Side-chain replacements in a nanobody against an M23 family metallopeptidase

Target, an M23 family metallopeptidase from Desulfuromonadales (possibly a single domain): MRGQVVRNFCTTGDNPCKGVEIATAPGTAVLASSAGKVIYSGDGIRGYGNLLIIKHDKEFFSVYGFNEKNLVKSGAFVSKGQKIALSGTPPGGGKARLHFEIRHGKQSVDPALYLP

Starting binder, a 126-residue nanobody: DVQLVESGGGLVQAGGSLRVSCAASGRTSDIFRMGWFRQAPGKEREFVAAINLLLGTTYYADSVKGRFTISRDSAKNTVYLQMNSLKPEDTAVYYCAAGSRFSDRGVGLPGRYAYWGQGTQVTVSS

The target site comprised strand residues I39, Y40, L51, I53, K55, F61, V63, E101 and R103, and loop residues G44, I45, R46, Y48, E59, G105, K106 and Q107. At the start, the binder's CDR1 loop lay against target F61 and K106, CDR2 stretched from target R46 across I53 to K106, and CDR3 covered target I39, Y40 and I45. Numbering ran sequentially along each chain and followed no antibody scheme. All structures and binding outcomes were computed, and none was measured at the bench.

Trial 1. Change: L54D in CDR2, where the leucine had rested on target I53, F61, R103 and K106 and made a backbone hydrogen bond to R103. Predicted effect on the binder's hold: looser, so the starting design remained the running best. The variant could not be placed reliably on the target. Aspartate might have paired with target R103, but putting a short, charged side chain against the nonpolar I53 and F61 probably cost more than such a pairing could return.

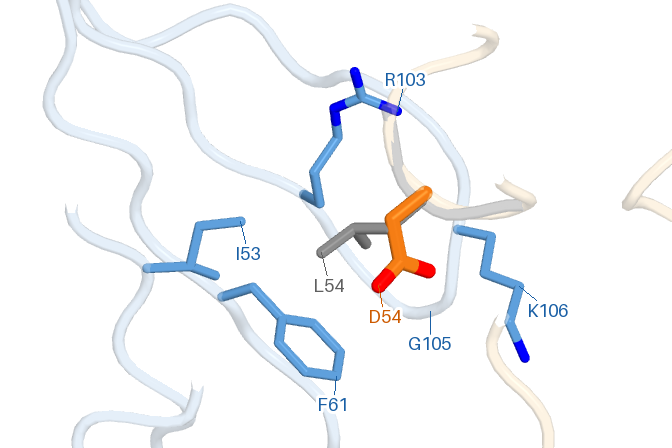
L54D laid onto the earlier design's pose, with the old side chain in gray, the new one in orange, and target I53, F61, R103, G105 and K106 in blue. The close-ups each come from a single predicted structure, whose polar contacts are dashed; some don't hold up in repeat predictions, and the text doesn't count them.

Trial 2. L54W put tryptophan in place of the same leucine, amid target I53, F61, R103 and K106. Predicted binding by this variant trailed that of the running best, and the replacement was dropped. No dependable binding geometry emerged. Since tryptophan is also largely nonpolar, the result suggested that size and shape mattered here, and that the double ring was too bulky.

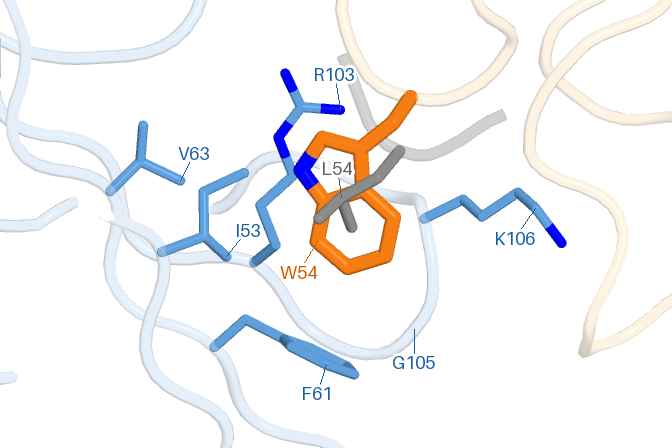
L54W with target I53, F61, V63, R103, G105 and K106.

Trial 3. R101Q replaced a CDR3 arginine that had no persistent contact with the target. With R101Q installed, the design was predicted to be a superior binder, and it became the running best. The glutamine had no lasting target partner either, although binder T57 now leaned on target R46. The contacts at the replaced position did not explain the gain. Removing a positive charge may have eased the approach to a site bearing several arginines and lysines, or changed the loop's preferred shape.

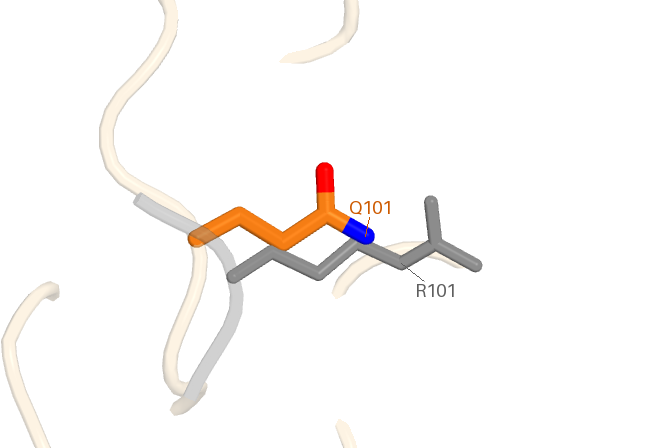
R101Q, with no target residue near enough to be drawn.

Trial 4. L55D replaced a CDR2 leucine that had nestled among target I45, Y48, I53 and V63, with a backbone hydrogen bond to target K18. Were the binder to take on L55D, the expected result would be a large loss of binding, so leucine stayed. The variant's position on the target was uncertain. Aspartate was probably a poor match for this hydrophobic patch, where it would shed water and offer little nonpolar surface in exchange.

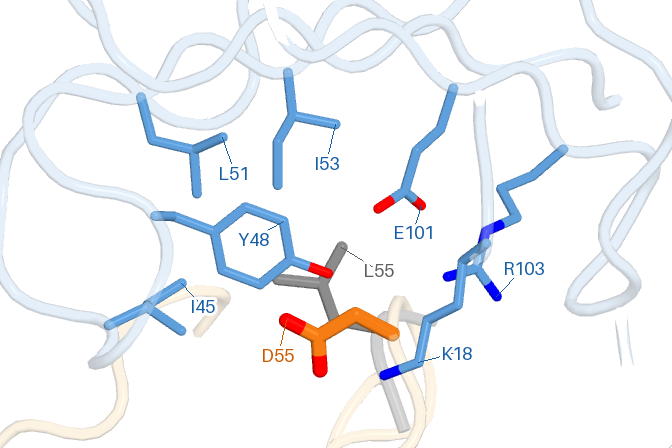
L55D laid onto the earlier design's pose, with target K18, I45, Y48, L51, I53, E101 and R103.

Trial 5. S29L enlarged a CDR1 serine that had only grazed target E59 and K106. The variant was annotated as affinity-enhancing in the prediction and was carried forward. The leucine lay against target K55, E59 and F61 and made a backbone hydrogen bond to K106. Elsewhere, binder F32 gained contact with target I39 and binder F102 settled against target I45, while binder D104 came off target G44. Leucine probably filled space that serine had left open, reaching the aromatic ring and the nonpolar stems of the charged side chains.

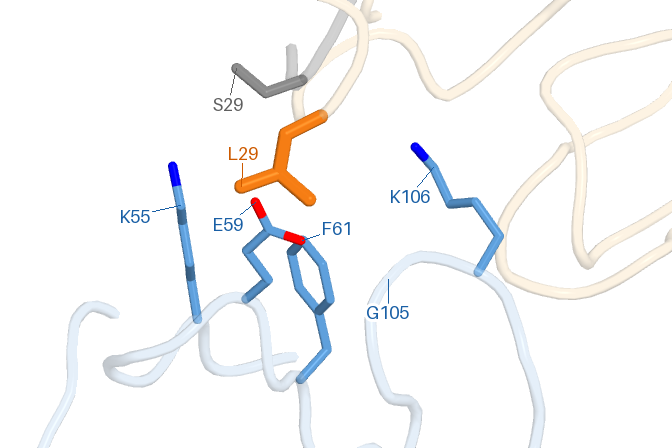
S29L with target K55, E59, F61, G105 and K106.

Trial 6. L55F introduced an aromatic ring where the binder's leucine had touched target I45, Y48, I53 and V63. Computed annotation for L55F: strongly affinity-reducing. The running best was unchanged. The variant had no trustworthy placement from which to read contacts. With both aspartate and phenylalanine disfavored, the patch appeared to need a nonpolar side chain of about leucine's size and shape.

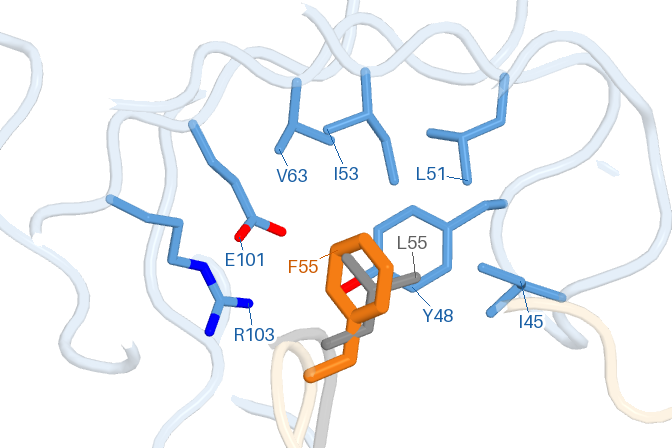
L55F with target I45, Y48, L51, I53, V63, E101 and R103.

Trial 7. Change: F102I in CDR3, where the phenylalanine had covered target I39, Y40, I45 and I53. Modelled effect on the binder's hold: tighter, and the replacement was kept. Isoleucine retained only target I39 and Y40, while the neighboring binder S103 came to rest on Y40. The smaller, branched side chain may have let the loop sit more comfortably against this strand, even though it reached less of the target itself.

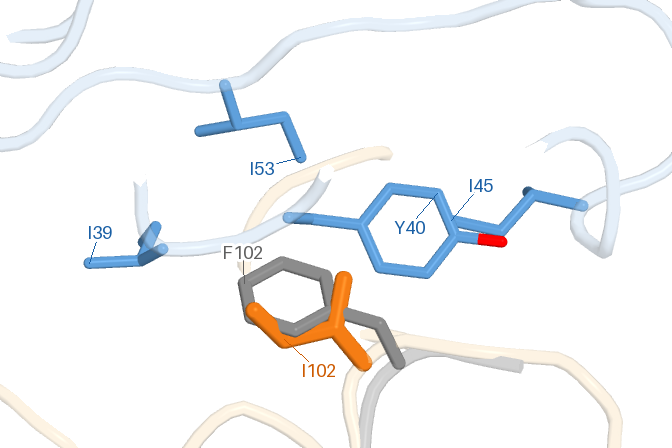
F102I with target I39, Y40, I45 and I53.

Trial 8. L53D and L55Y were made together in CDR2. Binder L53 had leaned on target K106, and binder L55 on target I45, Y48, I53 and V63. Predicted binding by the double variant fell far behind that of the running best, and neither replacement was kept. The complex could not be modelled with confidence. Tyrosine plausibly met the same difficulty of fit as phenylalanine, but the cost could not be divided between the two replacements.

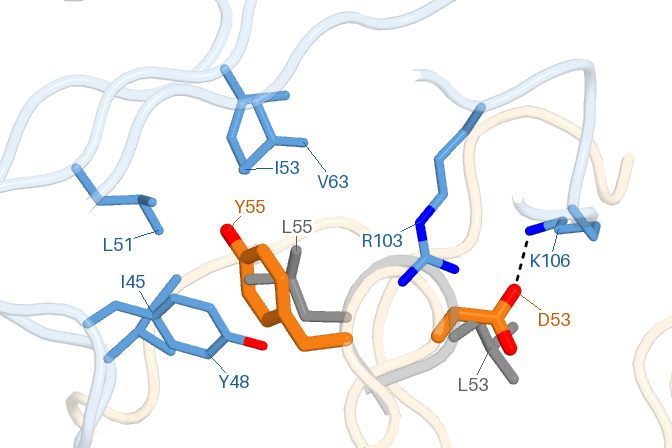
L55Y and L53D with target I45, Y48, L51, I53, V63, R103 and K106.

Trial 9. D104L replaced a CDR3 aspartate that had lain against target G44 and I45, sharing a backbone-to-backbone hydrogen bond with G44 and also bonding to the backbone of target R46. With D104L installed, the design was predicted to be an inferior binder and was set aside. Leucine only brushed target G44, and binder Y59 lost its contact with target R46. The exposed backbone of this target loop probably needed a polar partner, and a leucine side chain cannot form hydrogen bonds.

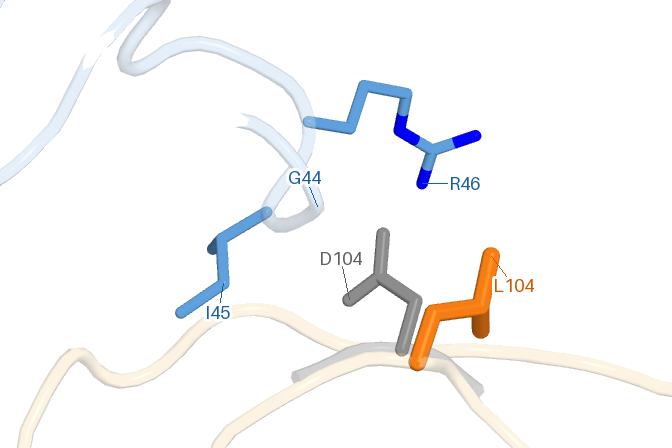
D104L with target G44, I45 and R46.

Trial 10. L54V shortened the CDR2 leucine that touched target I53, F61 and R103 and made a backbone hydrogen bond to R103. Were the binder to adopt L54V, the computed result would be a large loss of binding, so the running best stood. Valine kept target I53 and F61 but no longer reached R103. Binder L55 took up a backbone hydrogen bond to target R103, and binder S103 bonded to the backbone of target G44. In CDR1, however, T28 lost its backbone bond to target K106, and L29 left target E59 and F61. Together with the aspartate and tryptophan results, this suggested that leucine's particular fit helped seat the neighboring loop as well.

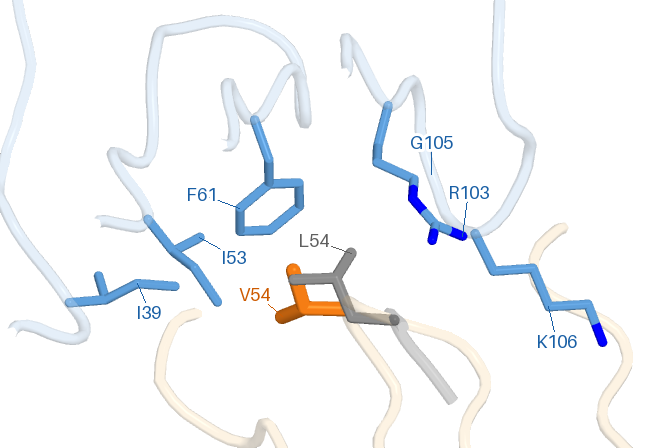
L54V with target I39, I53, F61, R103, G105 and K106.

Trial 11. T57I in CDR2 was combined with S103D in CDR3. The threonine had touched target R46, and the serine target Y40. The variant was annotated as enhancing predicted affinity, and both replacements entered the running best. Binder I57 contacted target R46 and Y48, while binder D103 spread over target Y40, G44 and I45. Binder L55 lost target I53, and binder Y59 lost target R46. Isoleucine may have offered more nonpolar surface to the tyrosine ring, and aspartate may have suited the loop edge, but neither was tried alone.

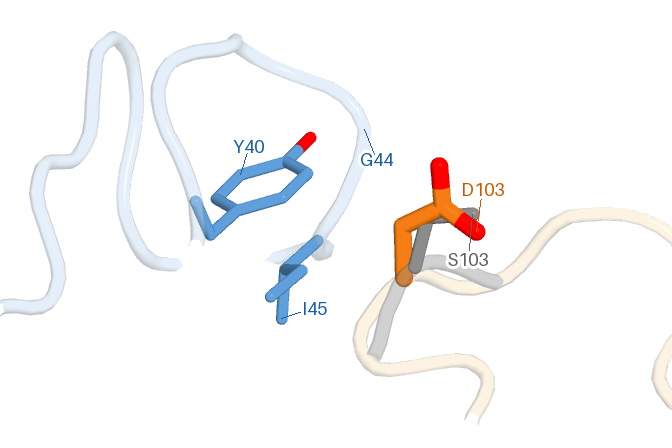
S103D with target Y40, G44 and I45.

Trial 12. L29F replaced the CDR1 leucine that now rested on target E59 and F61, with a backbone hydrogen bond to K106. Predicted annotation for L29F: strongly affinity-reducing. Leucine was retained. The ring merely skimmed target K55, E59 and K106, binder D30 lost its salt bridge with target K55, and binder F32 left target I39. Binder L55 and Y59 regained target I53 and R46, respectively. The rigid ring probably could not enter the space that leucine occupied and unsettled the rest of CDR1.

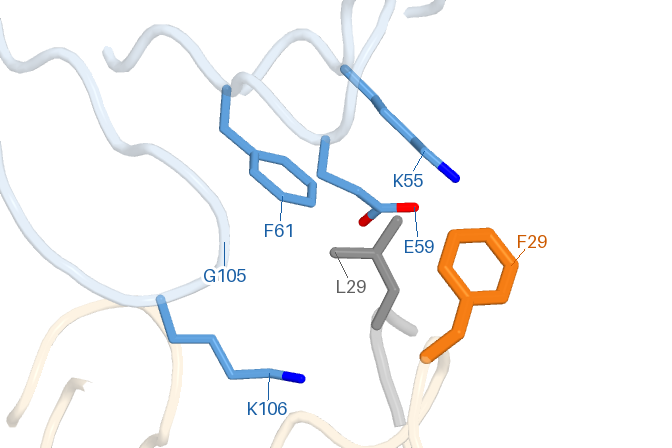
L29F with target K55, E59, F61, G105 and K106.

Trial 13. Change: L29D with D103N. Binder L29 had engaged target E59, F61 and K106, and binder D103 had touched target Y40, G44 and I45. Expected effect on the binder's hold: much looser, and the pair was discarded. Binder D29 sat close to the like charge of target E59, while binder N103 kept target Y40 and G44 but not I45. The bonds from binder T28 to target K106 and from binder D30 to target K55 disappeared, although binder L55 and Y59 again recovered target I53 and R46. Charge repulsion may have contributed, but this trial alone could not separate the replacements.

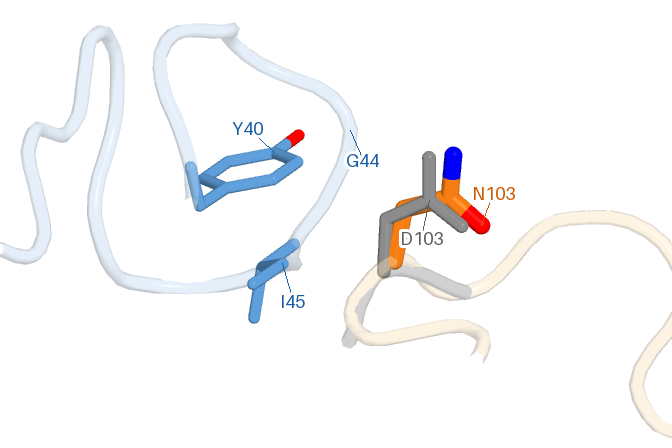
D103N with target Y40, G44 and I45.

Trial 14. L29D was made alone, removing the leucine that had engaged target E59, F61 and K106. Modelled binding by the variant trailed that of the running best, which stayed in place. The aspartate held no stable contact. Binder T28 and D30 again lost their bonds to target K106 and K55, while binder L55 regained target I53. Losing the nonpolar anchor probably loosened CDR1. The drop was smaller than in trial 13, suggesting that D103N had added a cost there.

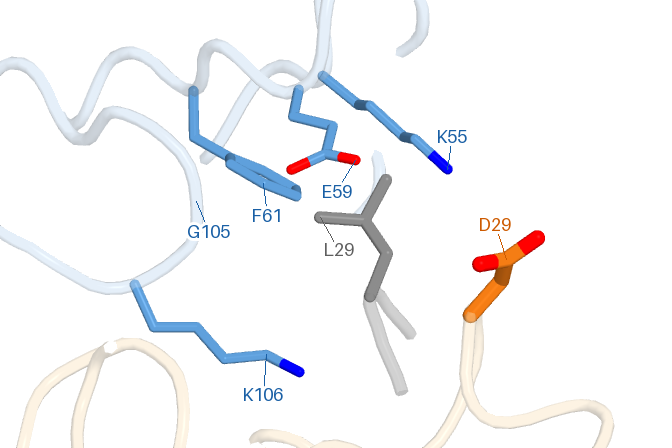
L29D with target K55, E59, F61, G105 and K106.

Trial 15. I102L exchanged the CDR3 isoleucine on target I39 and Y40 for its isomer. With I102L installed, the design was predicted to be a roughly equivalent binder, and isoleucine stayed. Leucine kept both contacts and added target I53, while binder D103 lost target I45. These shifts may have offset each other, and the position appeared to accept either medium-sized aliphatic side chain.

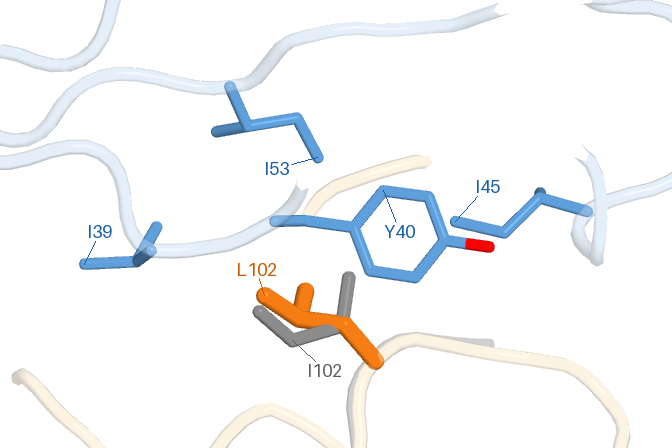
I102L with target I39, Y40, I45 and I53.

The best design overall came from trial 11 and carried S29L, T57I, R101Q, F102I and S103D. It was predicted to bind far better than the starting nanobody, with moderate confidence in the modelled interface.

Final sequence: DVQLVESGGGLVQAGGSLRVSCAASGRTLDIFRMGWFRQAPGKEREFVAAINLLLGITYYADSVKGRFTISRDSAKNTVYLQMNSLKPEDTAVYYCAAGSQIDDRGVGLPGRYAYWGQGTQVTVSS

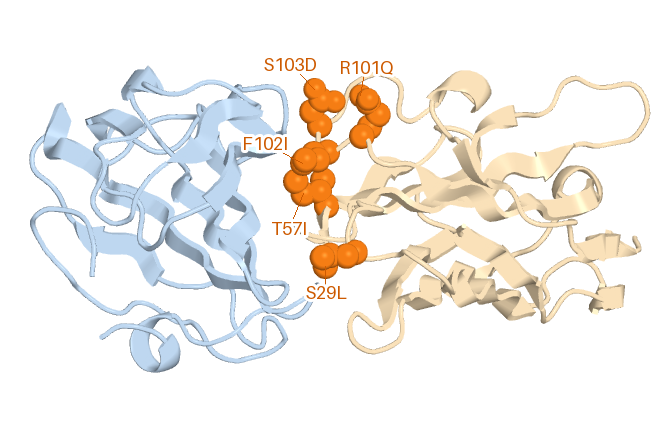
The whole final complex, with the target in pale blue, the binder in pale orange and the side chains that differ from the start as orange spheres.

The predictions favored medium-sized aliphatic side chains on this target's nonpolar surface. Binder L54, on target I53, F61 and R103, and binder L55, on target I45, Y48 and V63, appeared to form the core, and neither tolerated any replacement tried. Leucine was also preferred at binder position 29, against target E59 and F61, where it seemed to support CDR1's backbone bonds to target K106 and its salt bridge to target K55. At binder position 102, isoleucine or leucine suited target I39 and Y40.

Along the target loop from G44 to R46, the predictions favored keeping the hydrogen-bonding binder D104. They also favored binder I57 and D103 as a pair, and glutamine over arginine at binder position 101, for reasons the contacts left open. They disfavored aspartate or aromatic rings at binder positions 29, 54 and 55, the shorter valine at 54, and leucine at 104. Across the site, predicted binding appeared to depend more on a side chain's fit than on its bulk or hydrophobicity alone.